# Reading a minibinder's interface with the ADGRG6 pentraxin domain

The target is the pentraxin (PTX) domain of human adhesion G-protein coupled receptor G6. Its site spans strands, loops and a helix, mixing hydrophobic side chains with polar groups.

Target sequence: RNQKVILPQTSDAYQVSVAKSISIPELSAFTLCFEATKVGHEDSDWTAFSYSNASFTQLLSFGKAKSGYFLSISDSKCLLNNALPVKEKEDIFAESFEQLCLVWNNSLGSIGVNFKRNYETVPCDSTISKVIPGNGKLLLGSNQNEIVSLKGDIYNFRLWNFTMNAKILSNLSCNVKGNVVDWQNDFWNIPNLALKAESNLSC

Starting minibinder, 66 residues: SDDDDDFDDALNLAMPLAQQAAASSGGPIDADMFSDLFAEAMDLLQNGASEDEVMDALDEYRRRNQ

In silico complex, binder last:
Amino acid sequence: RNQKVILPQTSDAYQVSVAKSISIPELSAFTLCFEATKVGHEDSDWTAFSYSNASFTQLLSFGKAKSGYFLSISDSKCLLNNALPVKEKEDIFAESFEQLCLVWNNSLGSIGVNFKRNYETVPCDSTISKVIPGNGKLLLGSNQNEIVSLKGDIYNFRLWNFTMNAKILSNLSCNVKGNVVDWQNDFWNIPNLALKAESNLSC
Amino acid sequence: SDDDDDFDDALNLAMPLAQQAAASSGGPIDADMFSDLFAEAMDLLQNGASEDEVMDALDEYRRRNQ
Repeated sequence: RNQKVILPQTSDAYQVSVAKSISIPELSAFTLCFEATKVGHEDSDWTAFSYSNASFTQLLSFGKAKSGYFLSISDSKCLLNNALPVKEKEDIFAESFEQLCLVWNNSLGSIGVNFKRNYETVPCDSTISKVIPGNGKLLLGSNQNEIVSLKGDIYNFRLWNFTMNAKILSNLSCNVKGNVVDWQNDFWNIPNLALKAESNLSC
Repeated sequence: SDDDDDFDDALNLAMPLAQQAAASSGGPIDADMFSDLFAEAMDLLQNGASEDEVMDALDEYRRRNQ
């Protein structure tokens, strides 16, 4: 768990993805956590992760666009500005590894956002009753186009198929395993262009 | 720290206990019910409940909220 993934600085065709032996179930709720650091403060779009079906339809993604930080769930794009405000010349991952957790269930239509020990909820009523189909492909640091990839490092990506409340998230350590996706080496297909490296993180 | 280890221990116990309580229903388990059972188990374990006390409380919680 002290290993990070260094994402390539190029737009070459490559993908850090969940290993073929790992099947992500259908999701009506999730808690998703990861740590990242980003190279540079440029005002460009990026995607931290994406999840797509076999027809390349995007089912889940998180990133930054000109409109702000967003979580996309199926055809709904949830702007997270109230929880992750866009700051001039500053990105949420610019200085050091920071853990971000995103919490969703389809009955409330809201996104829980935990960042720097602060928990906020953001309404996104268009996600009520939606279900994220299973058996898709999860990518780190990119989407199918590779044009808007996150340039930096990712660490400790974890996914649970249930929600955690603010009290639990404020105490969640990097040693707790995800029950759908965890940061173990055999969960990931890491191509030659992306590198696993020892991290300086205490976990 | 010792506090972090205690929280991790509770979390590692709460998940299988919530899974066991959810499986006892005999029907489909929705994610909201599981999330509630998990949160209840965490509260009880952090307050010193035994595993048997947690299981009894989760079974009652599930029956009350079905």

At the start, binder helix 1 sets Phe7, Leu11 and Met15 against target Ile168, Val176 and Phe162, respectively. Helix 2 adds packing through Phe34, Phe38 and Met42, and polar contacts through Asp32, Ser35 and Asp43.

Every structure here is computed, and each mutation's effect is inferred from the modelled interface, not measured. Each variant is made from the running best and compared with it.

## p.Met15Ile + p.Ala31Ser

Hypothetically, would p.Met15Ile + p.Ala31Ser make this binder worse at binding the target or better?

Prediction: Far worse.

Binder Met15 originally rests on target Phe162, while binder Ala31 grazes target Ser28, Ala29 and Asn161. The variant cannot be placed reliably, so there are no new contacts to read, and neither mutation can be blamed alone.

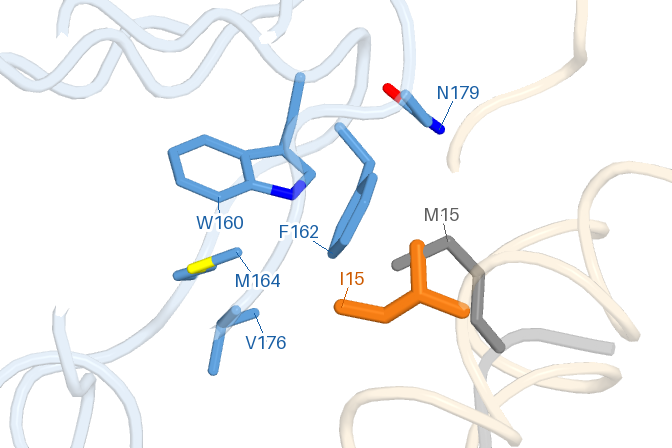
Binder p.Met15Ile, with the old side chain gray, the new one orange, and target Trp160, Phe162, Met164, Val176 and Asn179 blue. Here and below, any dashes link polar atoms that lie close in one sampled model; the text counts only contacts that most of the models share.

## p.Met15Arg + p.Asp32Ser

With p.Met15Arg + p.Asp32Ser, is modelled binding tightened or loosened?

Prediction: Greatly loosened, by the look of it.

No dependable bound arrangement emerges. Arginine brings charge to where binder Met15 meets the ring of target Phe162, and serine shortens the side chain that hydrogen-bonds to target Ser107. Either could be costly.

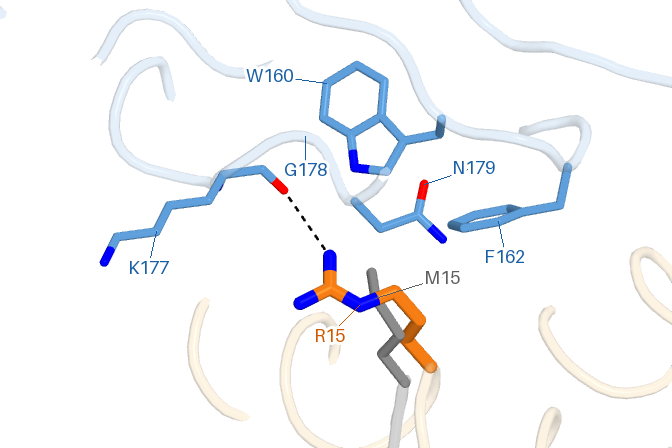
Binder p.Met15Arg beside target Trp160, Phe162, Lys177 and Asn179.

## p.Ala31Ser + p.Asp32Leu

What's the computed binding verdict on p.Ala31Ser + p.Asp32Leu?

Prediction: Unfavorable, with weaker binding.

Binder Ser31 gains a hydrogen bond to target Asn105. Binder Leu32, however, gives up aspartate's bond to target Ser107 and only brushes Asn105 and Leu108. Losing aspartate at this polar edge may outweigh the gain.

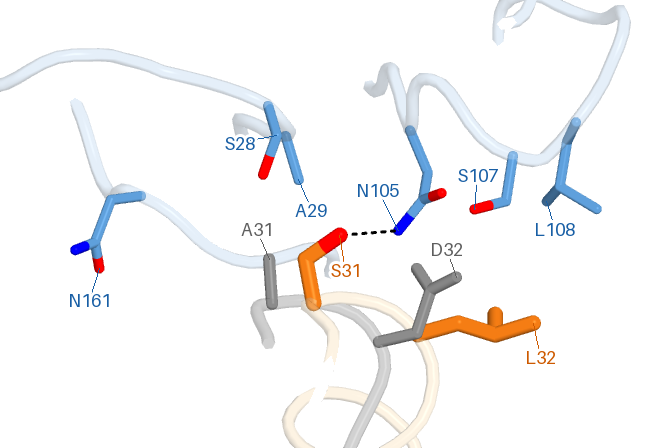
Binder p.Ala31Ser + p.Asp32Leu near target Asn105, Ser107, Leu108 and Asn161.

## p.Met15Phe

Would p.Met15Phe be expected to make binding worse or better?

Prediction: Far worse.

An aromatic partner for target Phe162 sounds reasonable, yet the binder finds no convincing placement. Perhaps a rigid ring cannot fit where flexible methionine does.

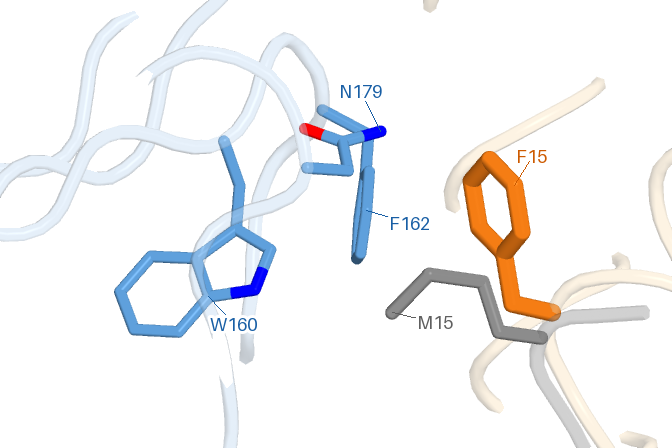
Binder p.Met15Phe with target Trp160, Phe162 and Asn179.

## p.Ser35Trp

Does p.Ser35Trp tighten or loosen the modelled hold on the target?

Prediction: It appears to loosen it sharply.

Binder Ser35 nestles against target Thr163, hydrogen-bonding to its backbone and side chain. Tryptophan removes the hydroxyl and adds bulk, which probably prevents that close approach, though the variant's placement is too uncertain to show this.

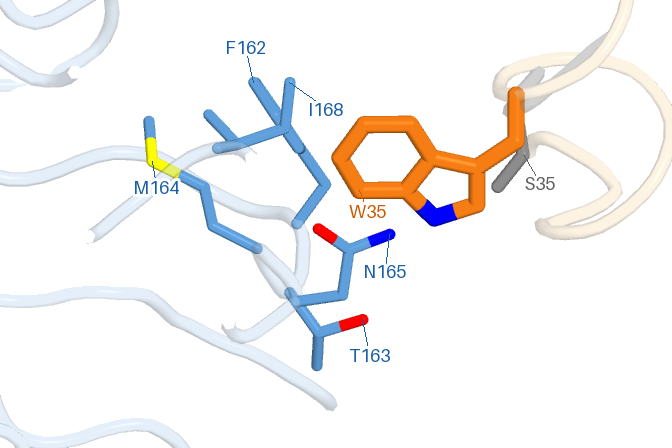
Binder p.Ser35Trp near target Phe162, Thr163, Met164 and Ile168, with the old binder laid onto the new pose.

## p.Phe38Ile + p.Ala39Tyr

What's the verdict on predicted binding for p.Phe38Ile + p.Ala39Tyr?

Prediction: Indifferent, with no real change.

Binder Ile38 keeps target Ile168 but loses Phe162. Where alanine hardly reached, binder Tyr39 lies against target Lys167 and Ile168 and hydrogen-bonds to Asn171. The binder shifts, gaining hydrogen bonds to target Asn175 while its own Phe7, Met15 and Asp32 lose contacts. These changes seem to cancel, and the starting design remains the running best.

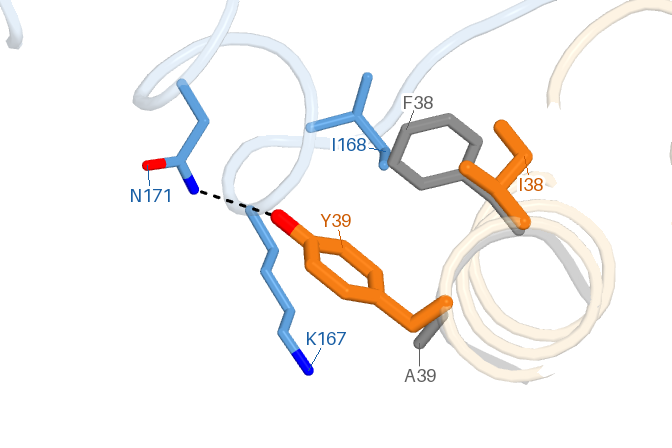
Binder p.Phe38Ile + p.Ala39Tyr near target Lys167, Ile168 and Asn171, with the old binder laid onto the new pose.

## p.Leu11Val + p.Glu40Leu

Hypothetically, would p.Leu11Val + p.Glu40Leu make for a worse binder or a better one?

Prediction: Far better.

Binder Val11 sits on target Val176 just as leucine did, and binder Met15 now also reaches target Trp160. Binder position 40 has no lasting target contact before or after. The smaller valine may let helix 1 settle closer, but the credit cannot be divided. Both mutations enter the running best.

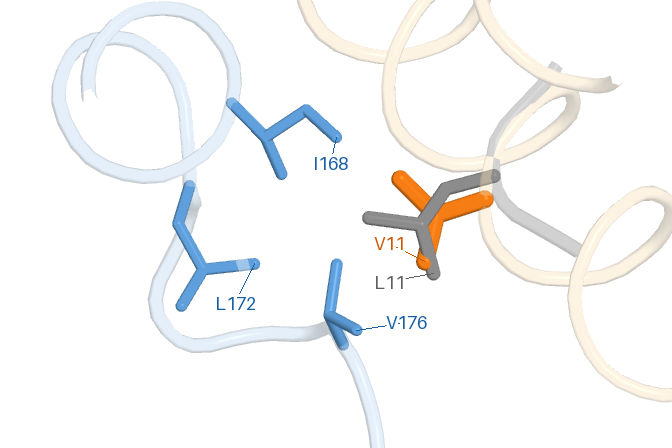
Binder p.Leu11Val with target Ile168, Leu172 and Val176.

## p.Asp32Asn + p.Phe34Glu

With p.Asp32Asn + p.Phe34Glu, is computed binding tightened or loosened?

Prediction: Loosened, by the look of it.

Binder Asp32 now hydrogen-bonds to target Asn105 and Ser107, and asparagine preserves that. Binder Glu34 still meets target Phe162, but a carboxylate is plausibly a poorer neighbor for that ring than phenylalanine. Binder Met15 also loses target Trp160, and binder Asp43 its salt bridge to target Lys167.

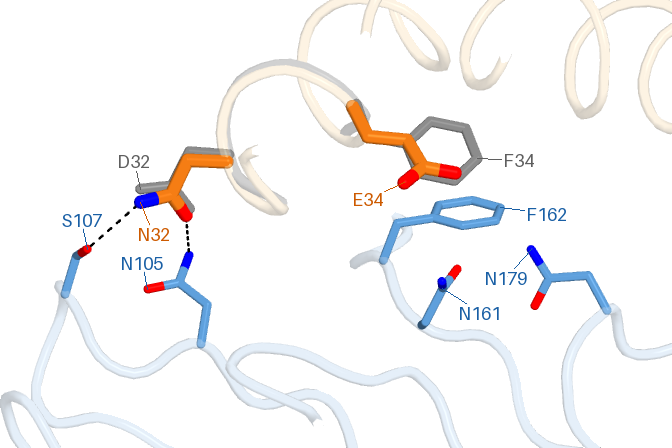
Binder p.Asp32Asn + p.Phe34Glu beside target Asn105, Ser107, Asn161 and Phe162.

## p.Asp32Ser + p.Met42Phe

What's the modelled binding verdict on p.Asp32Ser + p.Met42Phe?

Prediction: Unfavorable, as binding weakens.

Binder Ser32 holds target Asn105 but drops Ser107, and binder Met15 loses target Trp160. Binder Phe42 touches target Lys167 as well as Ile168, and contacts appear elsewhere with target Met164 and Asn175. Added contacts need not compensate for lost ones, although either mutation could be responsible.

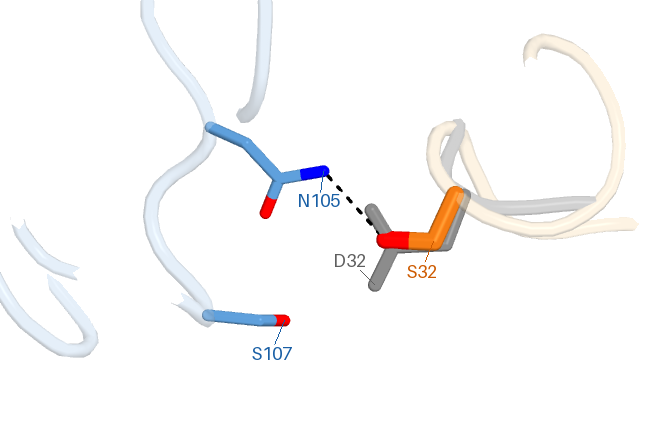
Binder p.Asp32Ser with target Asn105 and Ser107.

## p.Ile29Asp + p.Phe34Met

Should we expect p.Ile29Asp + p.Phe34Met to make binding worse or better?

Prediction: Neither better nor worse.

Binder Met34 maintains the packing against target Phe162, suggesting that another hydrophobic side chain can serve here. In the binder's loop, Asp29 replaces an unengaged isoleucine and approaches the like charge of target Glu26. The salt bridge to target Lys167 also disappears, with no evident net cost. The running best stands.

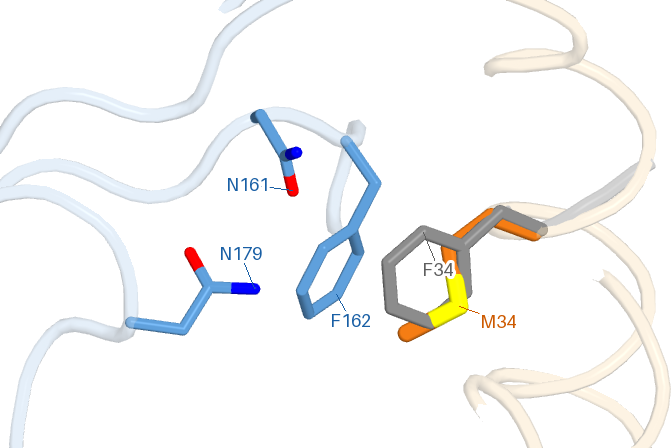
Binder p.Phe34Met near target Asn161, Phe162 and Asn179.

## p.Met15Ile

With p.Met15Ile alone, is predicted binding tightened or loosened?

Prediction: Slightly tightened, by the look of it.

Binder Ile15 keeps target Phe162 and Asn179 but releases Trp160. Binder Asn12 gains hydrogen bonds to the target backbone at Asn175 and Lys177, and binder Asp8 settles against Asn175, perhaps offsetting the lost salt bridge to target Lys167.

This becomes the running best. The same mutation fared badly alongside p.Ala31Ser in the starting design, so the surrounding sequence evidently matters.

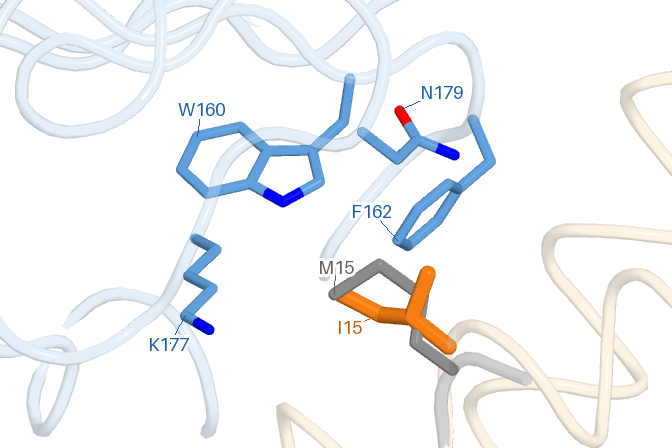
Binder p.Met15Ile with target Trp160, Phe162, Lys177 and Asn179.

## p.Gln19Glu

What's the computed verdict on binding with p.Gln19Glu?

Prediction: Strongly unfavorable, with much weaker binding.

Binder residue 19 only skims target Asn179 in either form, so the contacts do not explain the drop. The two side chains are similar in shape, which points tentatively to the added negative charge.

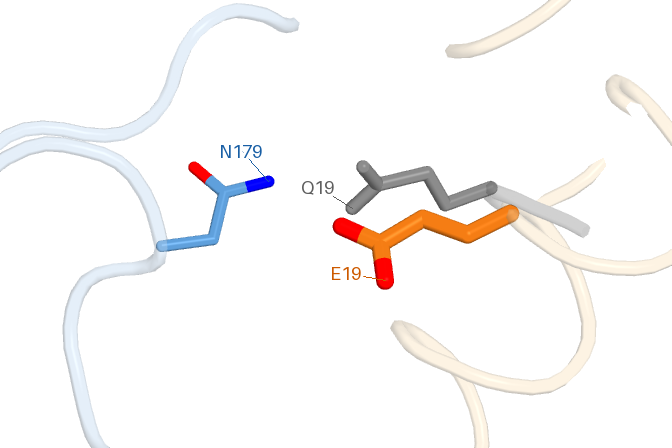
Binder p.Gln19Glu beside target Asn179.

## p.Asp8Ala + p.Ala10Asn

Hypothetically, would p.Asp8Ala + p.Ala10Asn leave binding worse or better?

Prediction: Slightly better.

Binder Ala8 still rests on target Asn175, but gives up aspartate's hydrogen bonds to Ser173 and Asn175 and its contact with Val176. Binder Asn10, like the alanine before it, has no persistent target partner. Those bonds may not have repaid the cost of stripping water from a carboxylate, but neither mutation is tested alone. Both are carried forward.

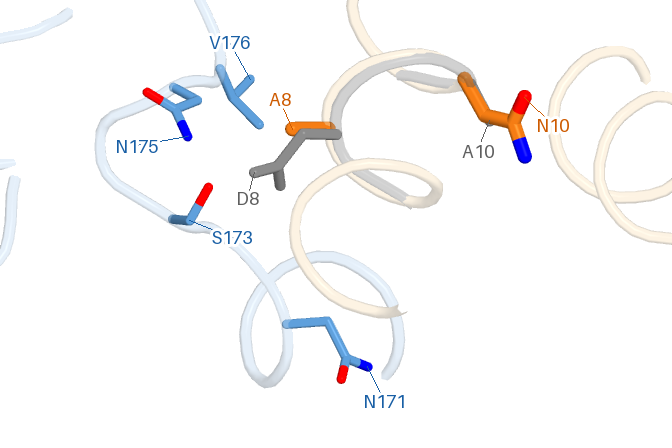
Binder p.Asp8Ala + p.Ala10Asn with target Asn171, Ser173, Asn175 and Val176.

## p.Asp4Lys + p.Asp6Arg

Does p.Asp4Lys + p.Asp6Arg tighten or loosen modelled binding?

Prediction: Seemingly neither.

Binder Asp4 only grazes target Ser173, and binder Asp6, Lys4 and Arg6 make no sustained target contact, which may be why reversing the charges matters so little. Binder Phe34 loses target Asn161 without apparent cost. The running best is unchanged.

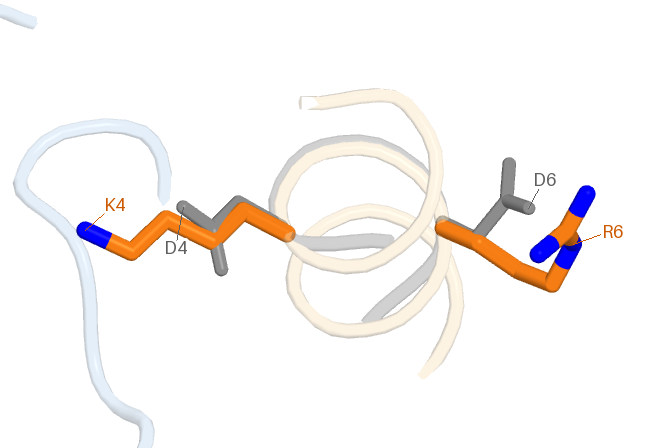
Binder p.Asp4Lys + p.Asp6Arg, with no target residue close enough to draw.

## p.Ile15Met

What's the predicted binding verdict on p.Ile15Met?

Prediction: Unfavorable, with weaker binding.

The restored methionine still meets target Phe162 and Asn179, and binder Asp4, Asp5 and Phe7 gain contacts. But binder Asn12 loses its bonds to the target backbone, and binder Asp32 its bond to target Asn105. This supports the idea that isoleucine helps by positioning its neighbors.

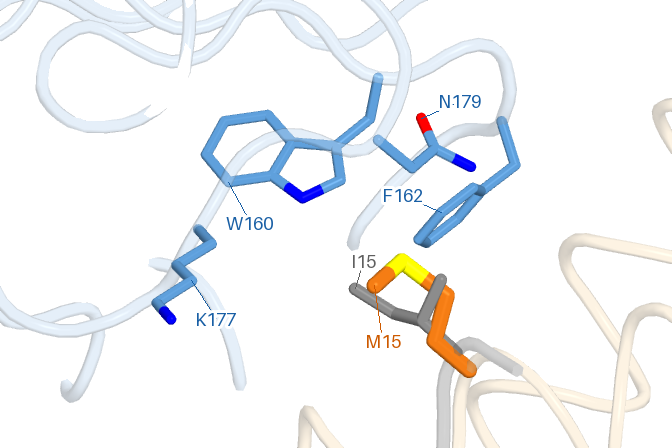
Binder p.Ile15Met with target Trp160, Phe162, Lys177 and Asn179.

## The resulting design

The overall best carries p.Asp8Ala + p.Ala10Asn + p.Leu11Val + p.Met15Ile + p.Glu40Leu. It is predicted to bind far better than the start, with a confidently modelled interface.

Final sequence: SDDDDDFADNVNLAIPLAQQAAASSGGPIDADMFSDLFALAMDLLQNGASEDEVMDALDEYRRRNQ

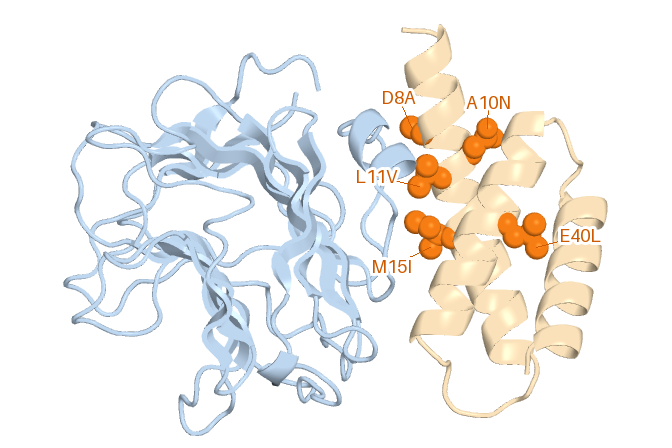
The whole final complex, with the target pale blue, the binder pale orange and side chains that differ from the start as orange spheres.

## What does this target want from a binder?

The predictions favor hydrophobic cover for target Phe162, Ile168 and Val176, supplied by binder Phe7, Val11, Ile15, Phe34, Phe38 and Met42. Isoleucine is preferred to methionine at binder position 15 once Val11 and Leu40 are present, while position 34 appears to accept methionine. Val11 with Leu40, and Ala8 with Asn10, are supported only as pairs.

Around that core, they favor compact hydrogen-bonding side chains: binder Ser35 at target Thr163, binder Asp32 at target Asn105 and Ser107, and binder Asn12 at the backbone of target Asn175 and Lys177. The salt bridge to target Lys167 looks dispensable.

In the binder, the predictions argue against phenylalanine at 15, tryptophan at 35 and glutamate at 19. Less certainly, because the evidence comes from paired mutations, they also discourage arginine at 15, glutamate at 34 and replacing Asp32.